The target is a DUF5675 domain-containing protein from Cytophagales.

Target sequence: MELALIRTKYPDGTNGEFRYESNLICYAIELPWLLNRRNVSCIPDGRYRLLSRYSPKHKLHLCVTDVPGRSSILLHPANNAKRELLGCIAPVLELTGPGQGRQSRLANEILKSLVLPVIHSEEVWLTISSTPSQILNEQKK

Starting minibinder: MSEEEERKKEDNGFAYRAIYLLLRRTPPPGSEEFIREARERLRKLLPEMTEEEINEGVKEILKQ

The predicted pose of the binder on its target:
Amino acid sequence: MELALIRTKYPDGTNGEFRYESNLICYAIELPWLLNRRNVSCIPDGRYRLLSRYSPKHKLHLCVTDVPGRSSILLHPANNAKRELLGCIAPVLELTGPGQGRQSRLANEILKSLVLPVIHSEEVWLTISSTPSQILNEQKK
Amino acid sequence: MSEEEERKKEDNGFAYRAIYLLLRRTPPPGSEEFIREARERLRKLLPEMTEEEINEGVKEILKQ
């Protein structure tokens, strides 16, 4: 299973779309890009394997593995990236501003409902890529 | 329709899409197994749904 996260990096947060076979599954929020710095930056663009994991805090959840310079990168609920994330990715059903959204708990359950049934029988990969921001477009003449 | 009802319909649409995309991988859409699995997953994801709402949700999944 190949998932895509297509995102745009803003100074105050990162907003994206989770897609499977070109279908929109849900949106996503992350921290702004701060050079992959721990606890304050979103993770780099790349292709990452997803694994399932259990913890008392998050119960059954998805992990993004082998992230350069980072550990414990999870998919978990949050509606505000700056307040609630340390580098993790939060699914949301609506984007309400840079790094902000709503209904993250339902969005996370929806994404898990697609991935968890197959993650034990096949590899699941997440390809994260970024589109140019409006800041870049404003610099064009 | 109220703004709240419109948002709820939009939110449910994400669930319908995800259920369809999963279930089309194995049983053919519209089979008894597909419909049974779709109902089970709707009850799990959207536990507040009535049986009438689940019936309508399955119809929406089959339109995907």

All structures and effects on binding described here are a model's predictions, not measured results.

## Variant 1

Is Ala15Leu/Leu22Phe expected to increase the binder's affinity for the target?

No, a decrease is expected, so the starting design remains the incumbent, the best design so far. Both edits enlarge hydrophobic side chains on the binder's first helix. Leu15 touches the target's Ile110, as alanine did, while Phe22 extends its contact from the target's Pro117 to Leu114 and Val118. The binder's Arg41 also gains a hydrogen bond to the backbone of the target's Ser113.

However, the binder's Leu45 loses the target's Ile110 and Ser113, and its Leu46 loses Leu106. The added bulk may push this neighbouring part of the binder away.

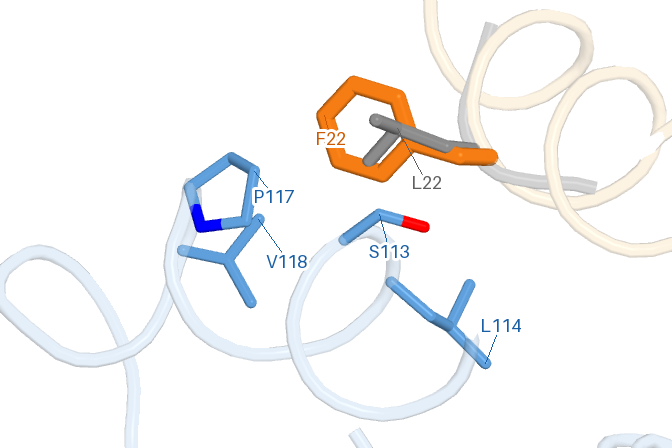
Leu22Phe near the target's Ser113, Leu114, Pro117 and Val118, with the old side chain gray, the new one orange and target residues blue. Throughout, dashed lines are the polar contacts of just the one model drawn; only those that persist from model to model count as bonds in the text.

## Variant 2

Is tighter or looser binding predicted after Asp11Glu/Ala15Gln/Arg17His?

Much looser, and the edits are dropped. The model cannot place this variant reliably, so only the old contacts offer clues. The binder's Asp11 rests against the target's Leu93 and forms a salt bridge with Arg102; glutamate keeps the charge but changes the reach. Gln15 would bring a polar group toward the target's hydrophobic Ile110. Either could matter, whereas the binder's Arg17 only grazes the target's Asn23 and Leu24.

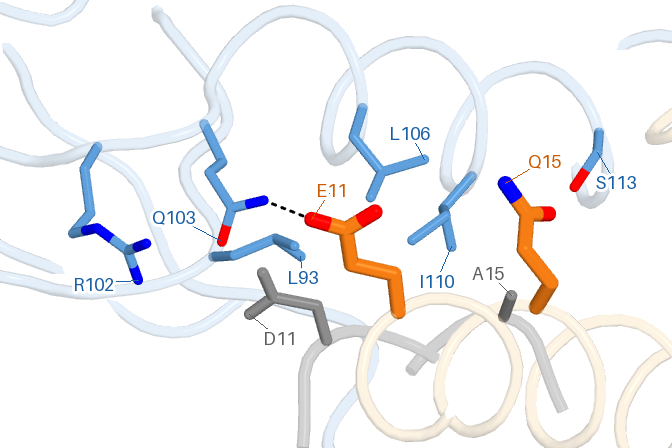
Asp11Glu and Ala15Gln with the target's Leu93, Arg102 and Ile110.

## Variant 3

What is the computed verdict on Ala18Asp/Leu21Met/Leu45Arg?

Strongly unfavourable, and the incumbent stays. No dependable binding arrangement emerges. In the incumbent, Ala18 lies just within reach of the target's Ile110, Ser113 and Leu114, and Leu45, on the second helix, nestles against Glu109, Ile110 and Ser113. Charges at these positions would probably be costly to shield from water, even if arginine could reach Glu109. Met21 is chemically milder, replacing a leucine that meets the target's Tyr20 and Asn23.

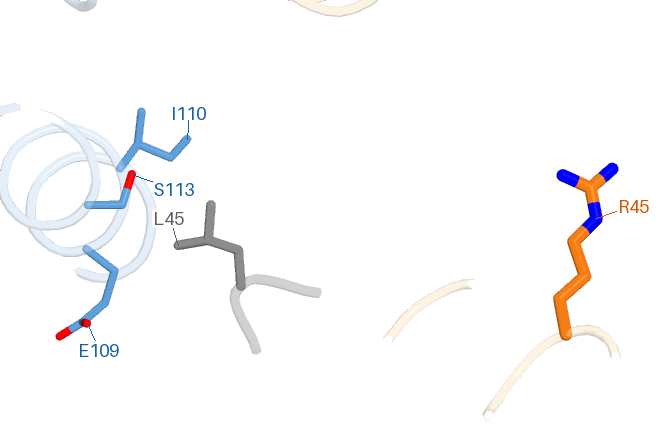
Leu45Arg laid onto the incumbent's pose, beside the target's Glu109, Ile110 and Ser113.

## Variant 4

Does the Ala18Leu/Leu22Asp variant gain or lose predicted affinity?

It loses a great deal and is set aside, with its position on the target uncertain. Leucine may be too large for the space between the binder's position 18 and the target helix bearing Ile110 and Leu114. Aspartate at 22 removes a hydrophobic partner for the target's Pro117, whose ring offers a carboxylate nothing to bond with.

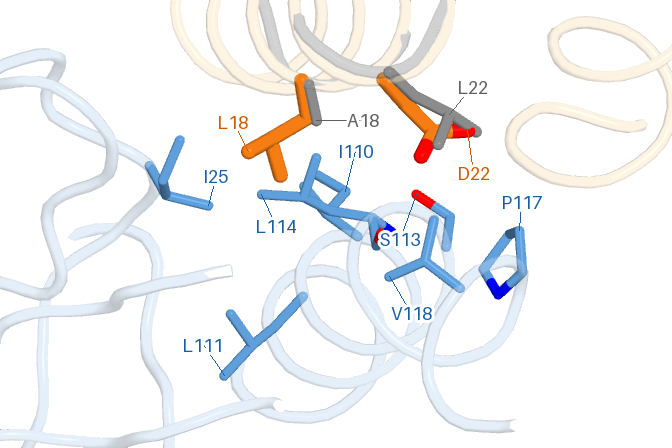
Ala18Leu and Leu22Asp laid onto the incumbent's pose, near the target's Ile110, Leu114 and Pro117.

## Variant 5

Is the Arg24Gln/Leu46Pro version predicted to be a better binder than the incumbent?

No, it is predicted to be far poorer and is not kept. The model finds no convincing way to seat it. Neutral glutamine cannot reproduce the salt bridge from the binder's Arg24 to the target's Glu21. Proline shortens the side chain that meets the target's Leu106 and may also distort the binder loop after the second helix.

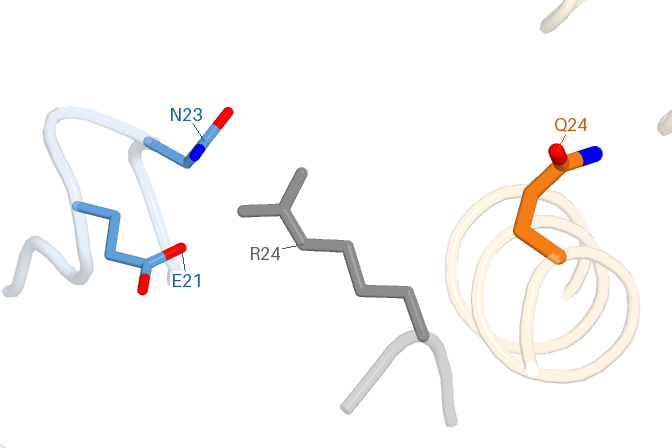
Arg24Gln laid onto the incumbent's pose, with the target's Glu21 and Asn23.

## Variant 6

Does Ala18Val/Leu21Phe/Leu22Phe reduce the binder's modelled affinity?

Yes, it seems to decrease, and the incumbent stands. Val18 turns alanine's marginal contact into packing against the target's Ile25, Ile110 and Leu114, and Phe22 again adds Leu114 and Val118 to Pro117. Phe21 keeps the target's Asn23 but loses Tyr20. That loss or general crowding could be responsible; covering more hydrophobic surface does not guarantee a better fit.

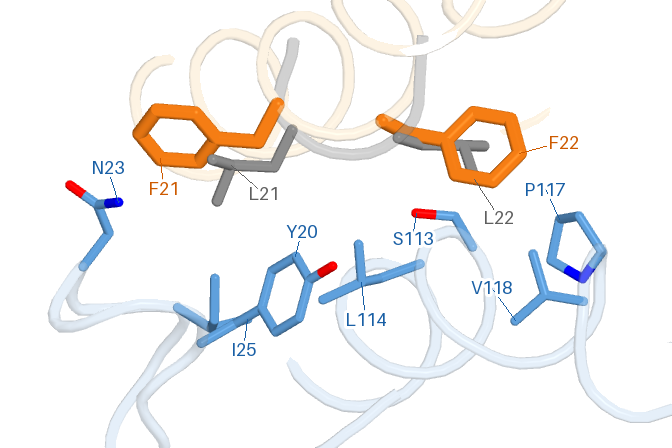
Leu21Phe and Leu22Phe with the target's Tyr20, Asn23, Leu114, Pro117 and Val118.

## Variant 7

Is Lys8Arg/Pro28Lys/Lys59Arg expected to increase affinity?

Yes, an increase is expected, and this variant becomes the incumbent with all three edits. They lie in the binder's first helix, the loop after it and the third helix, respectively. None makes a lasting contact with the target before or after, so contacts do not explain the gain. Changes in loop flexibility or overall charge are possible causes, but no single edit can be credited.

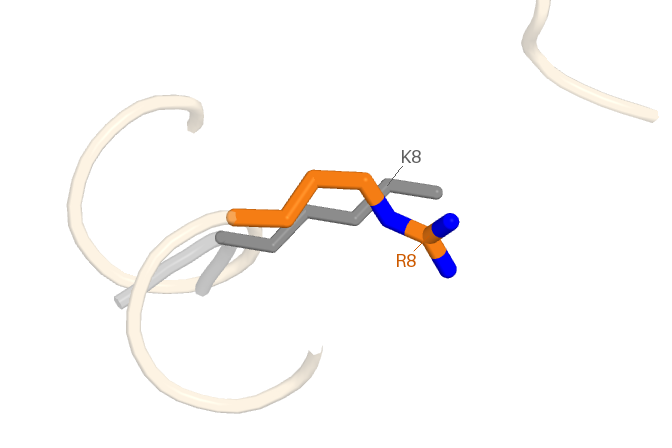
Lys8Arg, with no target residue close enough to be drawn.

## Variant 8

Should we expect tighter or looser binding after Ala15Glu/Arg25Gln/Leu45Met?

Much looser, so the edits are discarded. The model is unsure where this variant sits. Glu15 would place a negative charge against the target's Ile110, a likely liability. Gln25 replaces a binder loop arginine that hydrogen-bonds to the target's Tyr20 and pairs with Glu122. Met45 stays hydrophobic but lacks the branched shape that leucine presents to the target's Glu109, Ile110 and Ser113.

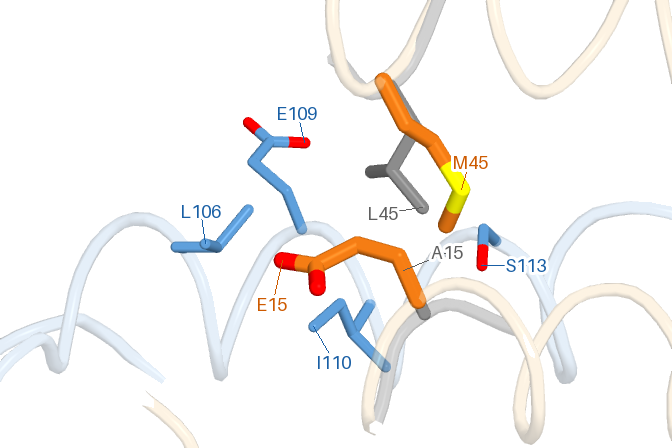
Ala15Glu and Leu45Met laid onto the incumbent's pose, near the target's Leu106, Glu109, Ile110 and Ser113.

## Variant 9

What verdict does the model give on Ala15Tyr/Arg24Lys/Arg25Val?

Strongly unfavourable, with much weaker predicted binding and no trustworthy placement. The incumbent stays. A tyrosine ring may not fit where the binder's small Ala15 meets the target's Ile110. Lys24 retains the charge used to pair with the target's Glu21, though with a different reach, and Val25 cannot make arginine's polar contacts with Tyr20 and Glu122.

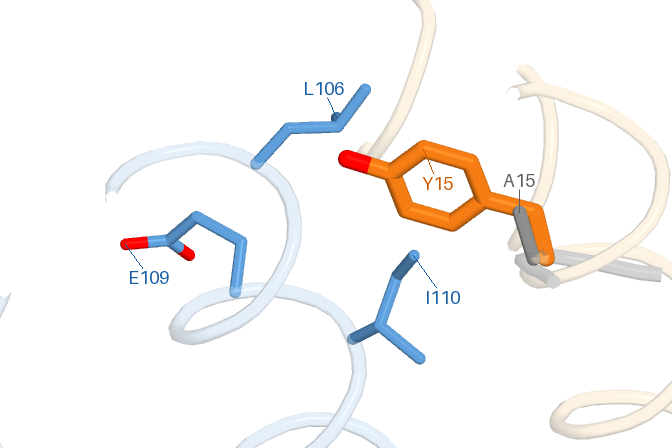
Ala15Tyr beside the target's Leu106, Glu109 and Ile110.

## Variant 10

Is the Leu21Phe/Arg24Ser/Arg25Tyr variant predicted to gain or lose affinity?

It is predicted to lose heavily and is not carried forward. Phe21 this time keeps the target's Tyr20 and Asn23 and adds Ile25. Tyr25 preserves the hydrogen bond to the target's Tyr20 but not the salt bridge with Glu122, while the short Ser24 loses Glu21 and finds no steady partner. Giving up these charge pairs may outweigh the extra packing, though their separate costs are unknown.

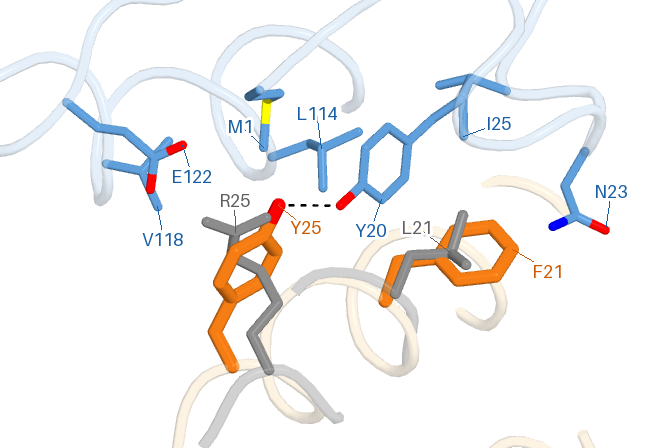
Leu21Phe and Arg25Tyr with the target's Tyr20, Asn23, Ile25 and Glu122.

## Variant 11

Does Leu22Asp/Leu45Asn make a better binder than the incumbent, as modelled?

No, it makes a far poorer one, and the incumbent is retained. Asp22 still lies against the target's Pro117, but now presents a charge to a nonpolar ring. Asn45 trades leucine's snug fit against the target's Glu109, Ile110 and Ser113 for a hydrogen bond to Ser113. That bond probably repays little of the lost hydrophobic burial, since both groups could already bond to water.

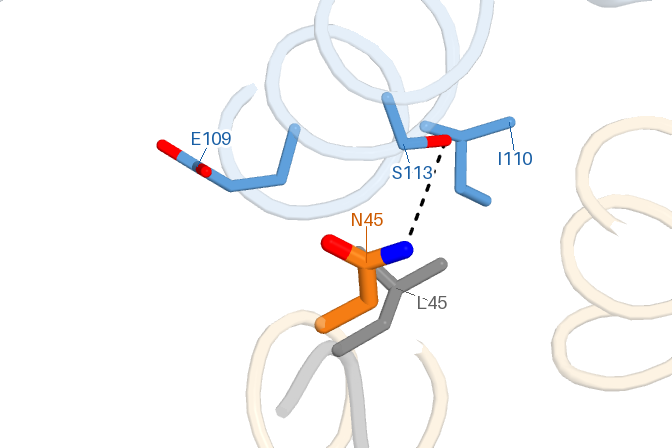
Leu45Asn with the target's Glu109, Ile110 and Ser113.

## Variant 12

Does Leu21Tyr/Leu45Phe reduce predicted affinity?

Yes, it seems to fall sharply, and neither edit is kept. Tyr21 holds the target's Asn23 but exchanges Tyr20 for Ile25. Phe45 keeps the target's Glu109 and Ser113 but loses Ile110, and the binder's neighbouring Leu46 comes away from Leu106. The flat, rigid ring may fit this target helix less well than leucine does, suggesting that shape matters along with hydrophobicity.

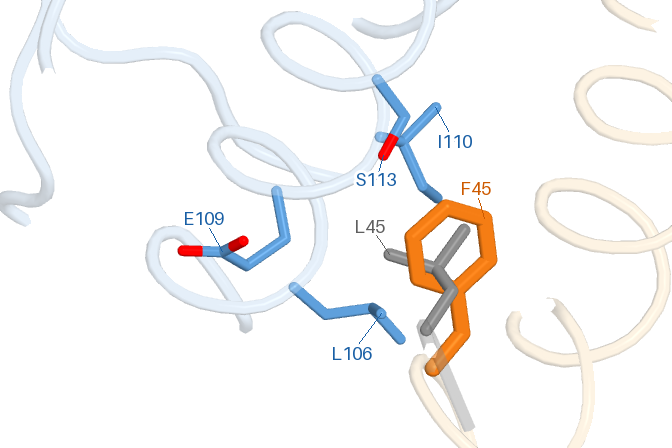
Leu45Phe beside the target's Leu106, Glu109, Ile110 and Ser113.

## Variant 13

Is an increase in affinity expected from Leu21Ile/Arg24Phe?

No, a large decrease is expected, leaving the incumbent in place. Ile21 preserves leucine's contacts with the target's Tyr20 and Asn23 and also reaches Leu114. Phe24 gives up the salt bridge with the target's Glu21 and gains nothing stable in return. That makes position 24 the more obvious suspect, although isoleucine's branching near the backbone could also strain the binder's helix.

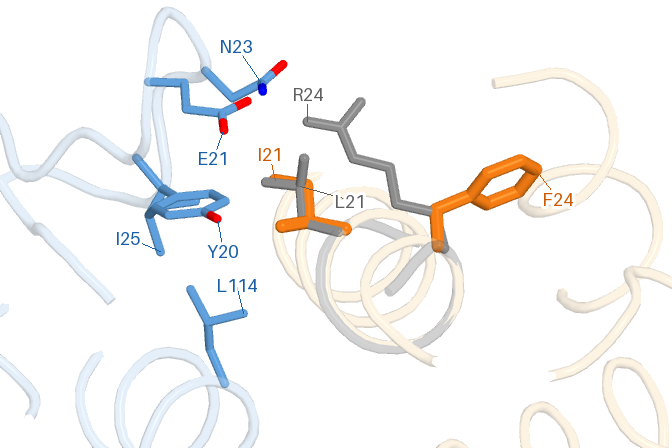
Leu21Ile and Arg24Phe with the target's Tyr20, Glu21, Asn23 and Leu114.

## Variant 14

Is binding modelled as tighter or looser after Phe14Gln/Ala15Gly/Arg25Leu?

Far looser, with no well-defined complex, so the edits are dropped. The binder's Phe14 spreads across the target's strand residues Leu24, Ile25, Cys26, Tyr27 and Leu93, a broad surface that polar glutamine would probably cover poorly. Gly15 removes the methyl group facing the target's Ile110 and tends to destabilise a helix. Leu25 also forgoes arginine's polar contacts with the target's Tyr20 and Glu122.

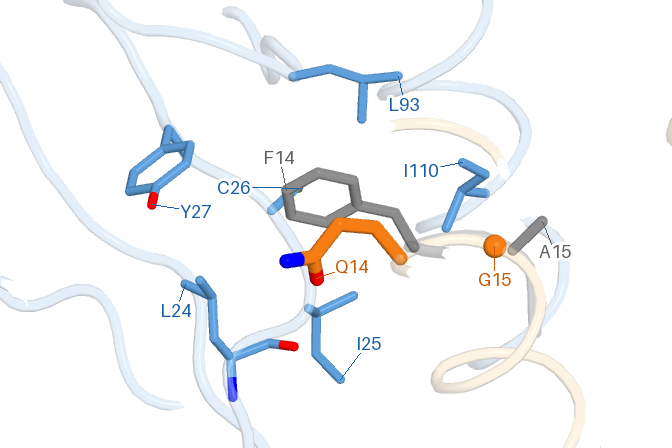
Phe14Gln and Ala15Gly laid onto the incumbent's pose, with the target's Leu24 to Tyr27, Leu93 and Ile110.

## Variant 15

What is the predicted verdict on Phe14Leu/Arg17Lys/Arg24Ala?

Unfavourable, with weaker binding expected, and the incumbent stays. Leu14 is still hydrophobic but retains only the target's Leu24 from the surface phenylalanine covered. In this incumbent, Arg17 hydrogen-bonds to the backbone of the target's Leu24, whereas Lys17 simply rests against Asn23. Ala24 loses the salt bridge with the target's Glu21. Each edit removes an interaction, so the cost may be shared.

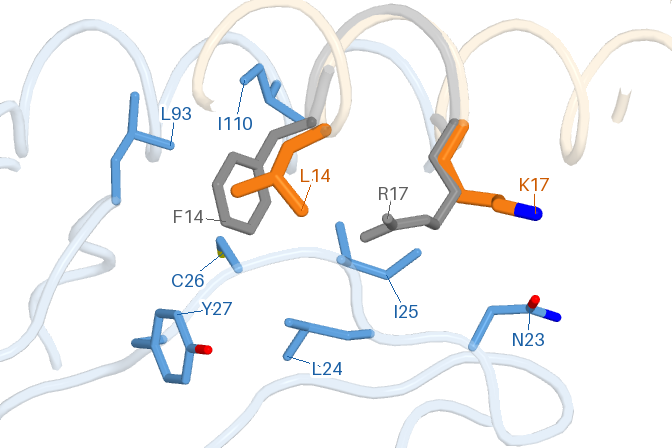
Phe14Leu and Arg17Lys near the target's Asn23 to Tyr27 and Leu93.

## Variant 16

Does the Arg25Phe/Glu37Arg variant gain or lose computed affinity?

It gains, and becomes the incumbent with both edits. Phe25 gives up the hydrogen bond to the target's Tyr20 and the salt bridge with Glu122, with no persistent contact in their place. Position 37, on the binder's second helix, has no regular target partner with either charge. The contacts therefore leave the gain unexplained. They do show that Arg25's interactions are dispensable here, which shifts suspicion toward the accompanying edits in earlier variants that replaced it.

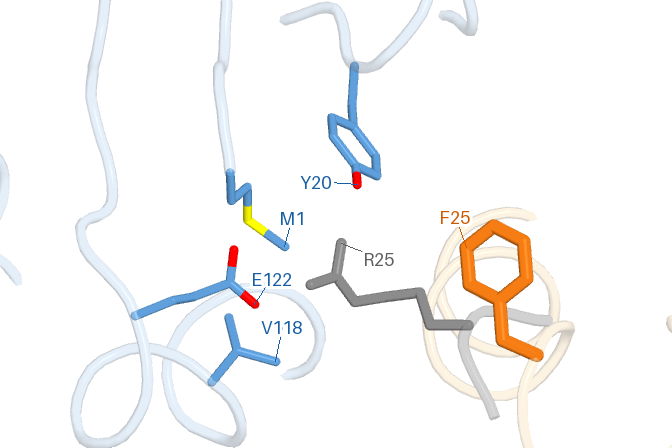
Arg25Phe with the target's Met1, Tyr20, Val118 and Glu122.

## Variant 17

Is the Arg24Ile/Arg41Met version expected to be a better binder than the incumbent?

No, it is expected to be much poorer and is set aside. Ile24 cannot pair with the target's Glu21 and makes no other steady contact. On the binder's second helix, Arg41 only brushes the target's Ser113 and Pro117, and Met41 still brushes Ser113. The missing salt bridge is the clearest change, although Arg41 could also help support the binder's fold.

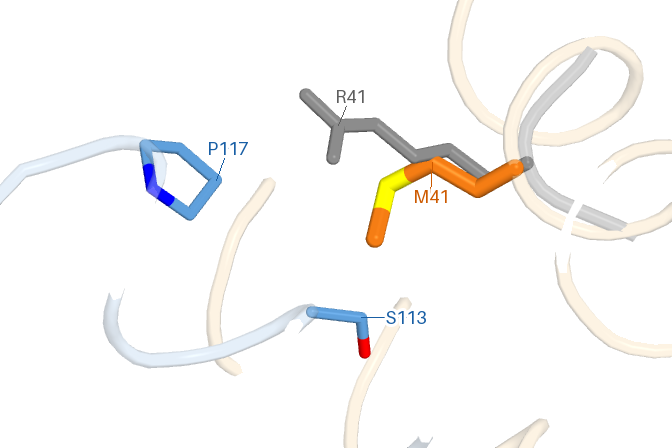
Arg41Met near the target's Ser113 and Pro117.

## Variant 18

Does Ala15Pro/Leu21Met/Arg41Ser lower the predicted affinity?

Yes, it seems to drop steeply, and the incumbent stands. The model cannot settle on a binding arrangement. Proline lacks the backbone hydrogen that a helix needs, so Pro15 may kink the binder just where it meets the target's Ile110. Met21 alters the side chain facing the target's Tyr20 and Asn23, and Ser41 shortens one with only slight contact; both look less disruptive.

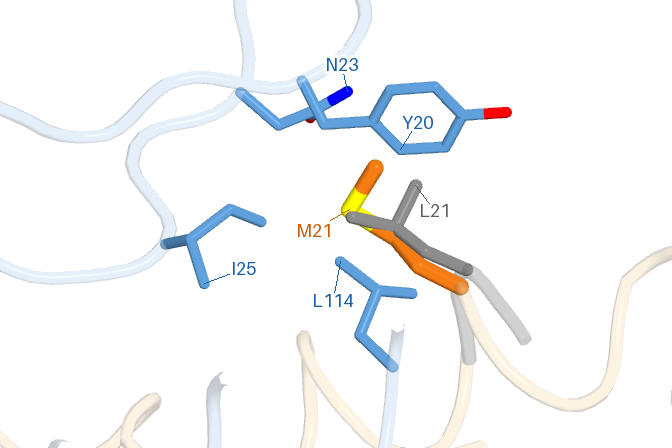
Leu21Met laid onto the incumbent's pose, with the target's Tyr20, Asn23, Ile25 and Leu114.

## Variant 19

Is Leu22Phe/Arg24His expected to increase affinity?

No, a decrease is expected, and the edits are not adopted. Phe22 adds the target's Leu114 to its Pro117 contact, and the binder's Arg41 gains a hydrogen bond to the backbone of the target's Ser113. His24, shorter than arginine and mostly uncharged, scarcely reaches the target's Glu21. The new contacts may be worth less than the lost salt bridge, or phenylalanine may itself fit poorly.

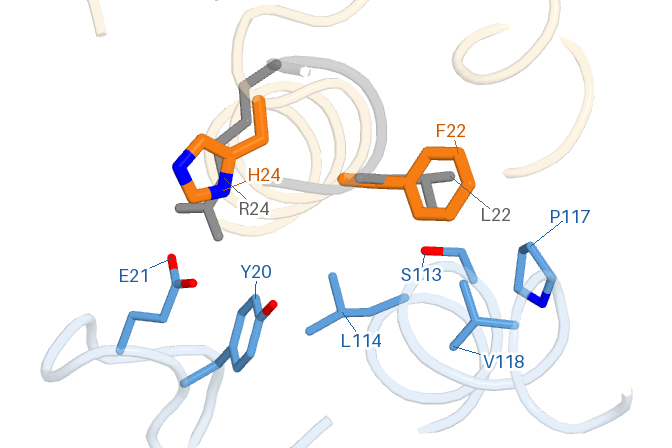
Leu22Phe and Arg24His with the target's Glu21, Ser113, Leu114 and Pro117.

## What the target wants

The best design overall is variant 16, carrying Lys8Arg/Arg25Phe/Pro28Lys/Glu37Arg/Lys59Arg. It is predicted to bind far better than the starting design, with a confidently modelled interface.

Final sequence: MSEEEERRKEDNGFAYRAIYLLLRFTPKPGSEEFIRRARERLRKLLPEMTEEEINEGVREILKQ

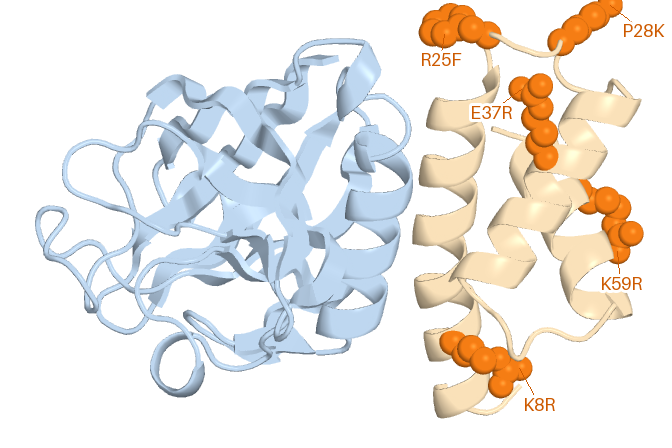
The final complex, with the target pale blue, the binder pale orange and the side chains that differ from the start as orange spheres.

The predictions favour keeping the original hydrophobic face, though each position was only tested alongside other edits. On the binder's first helix, that means a broad aromatic Phe14 over the target's Leu24 to Tyr27 and Leu93, small alanines at 15 and 18 facing Ile110, Leu21 against Tyr20 and Asn23, and Leu22 against Pro117. The binder's Leu45 and Leu46 supply branched hydrophobic side chains for the target helix from Leu106 to Ser113.

Around this face, the favoured design keeps complementary polar groups. Its Arg7 pairs with the target's Glu94, Asp11 with Arg102 and Arg24 with Glu21, while Arg17 hydrogen-bonds to Asn23. Every variant replacing the binder's Arg24 is predicted to bind more weakly, whereas Arg25 can be given up.

The predictions argue against charged or polar groups on the hydrophobic face, proline or glycine in the middle of the binding helix, and larger side chains where alanine or leucine already fits. They favour preserving these contacts and exploring positions outside them, where none of the retained side chains steadily touches the target.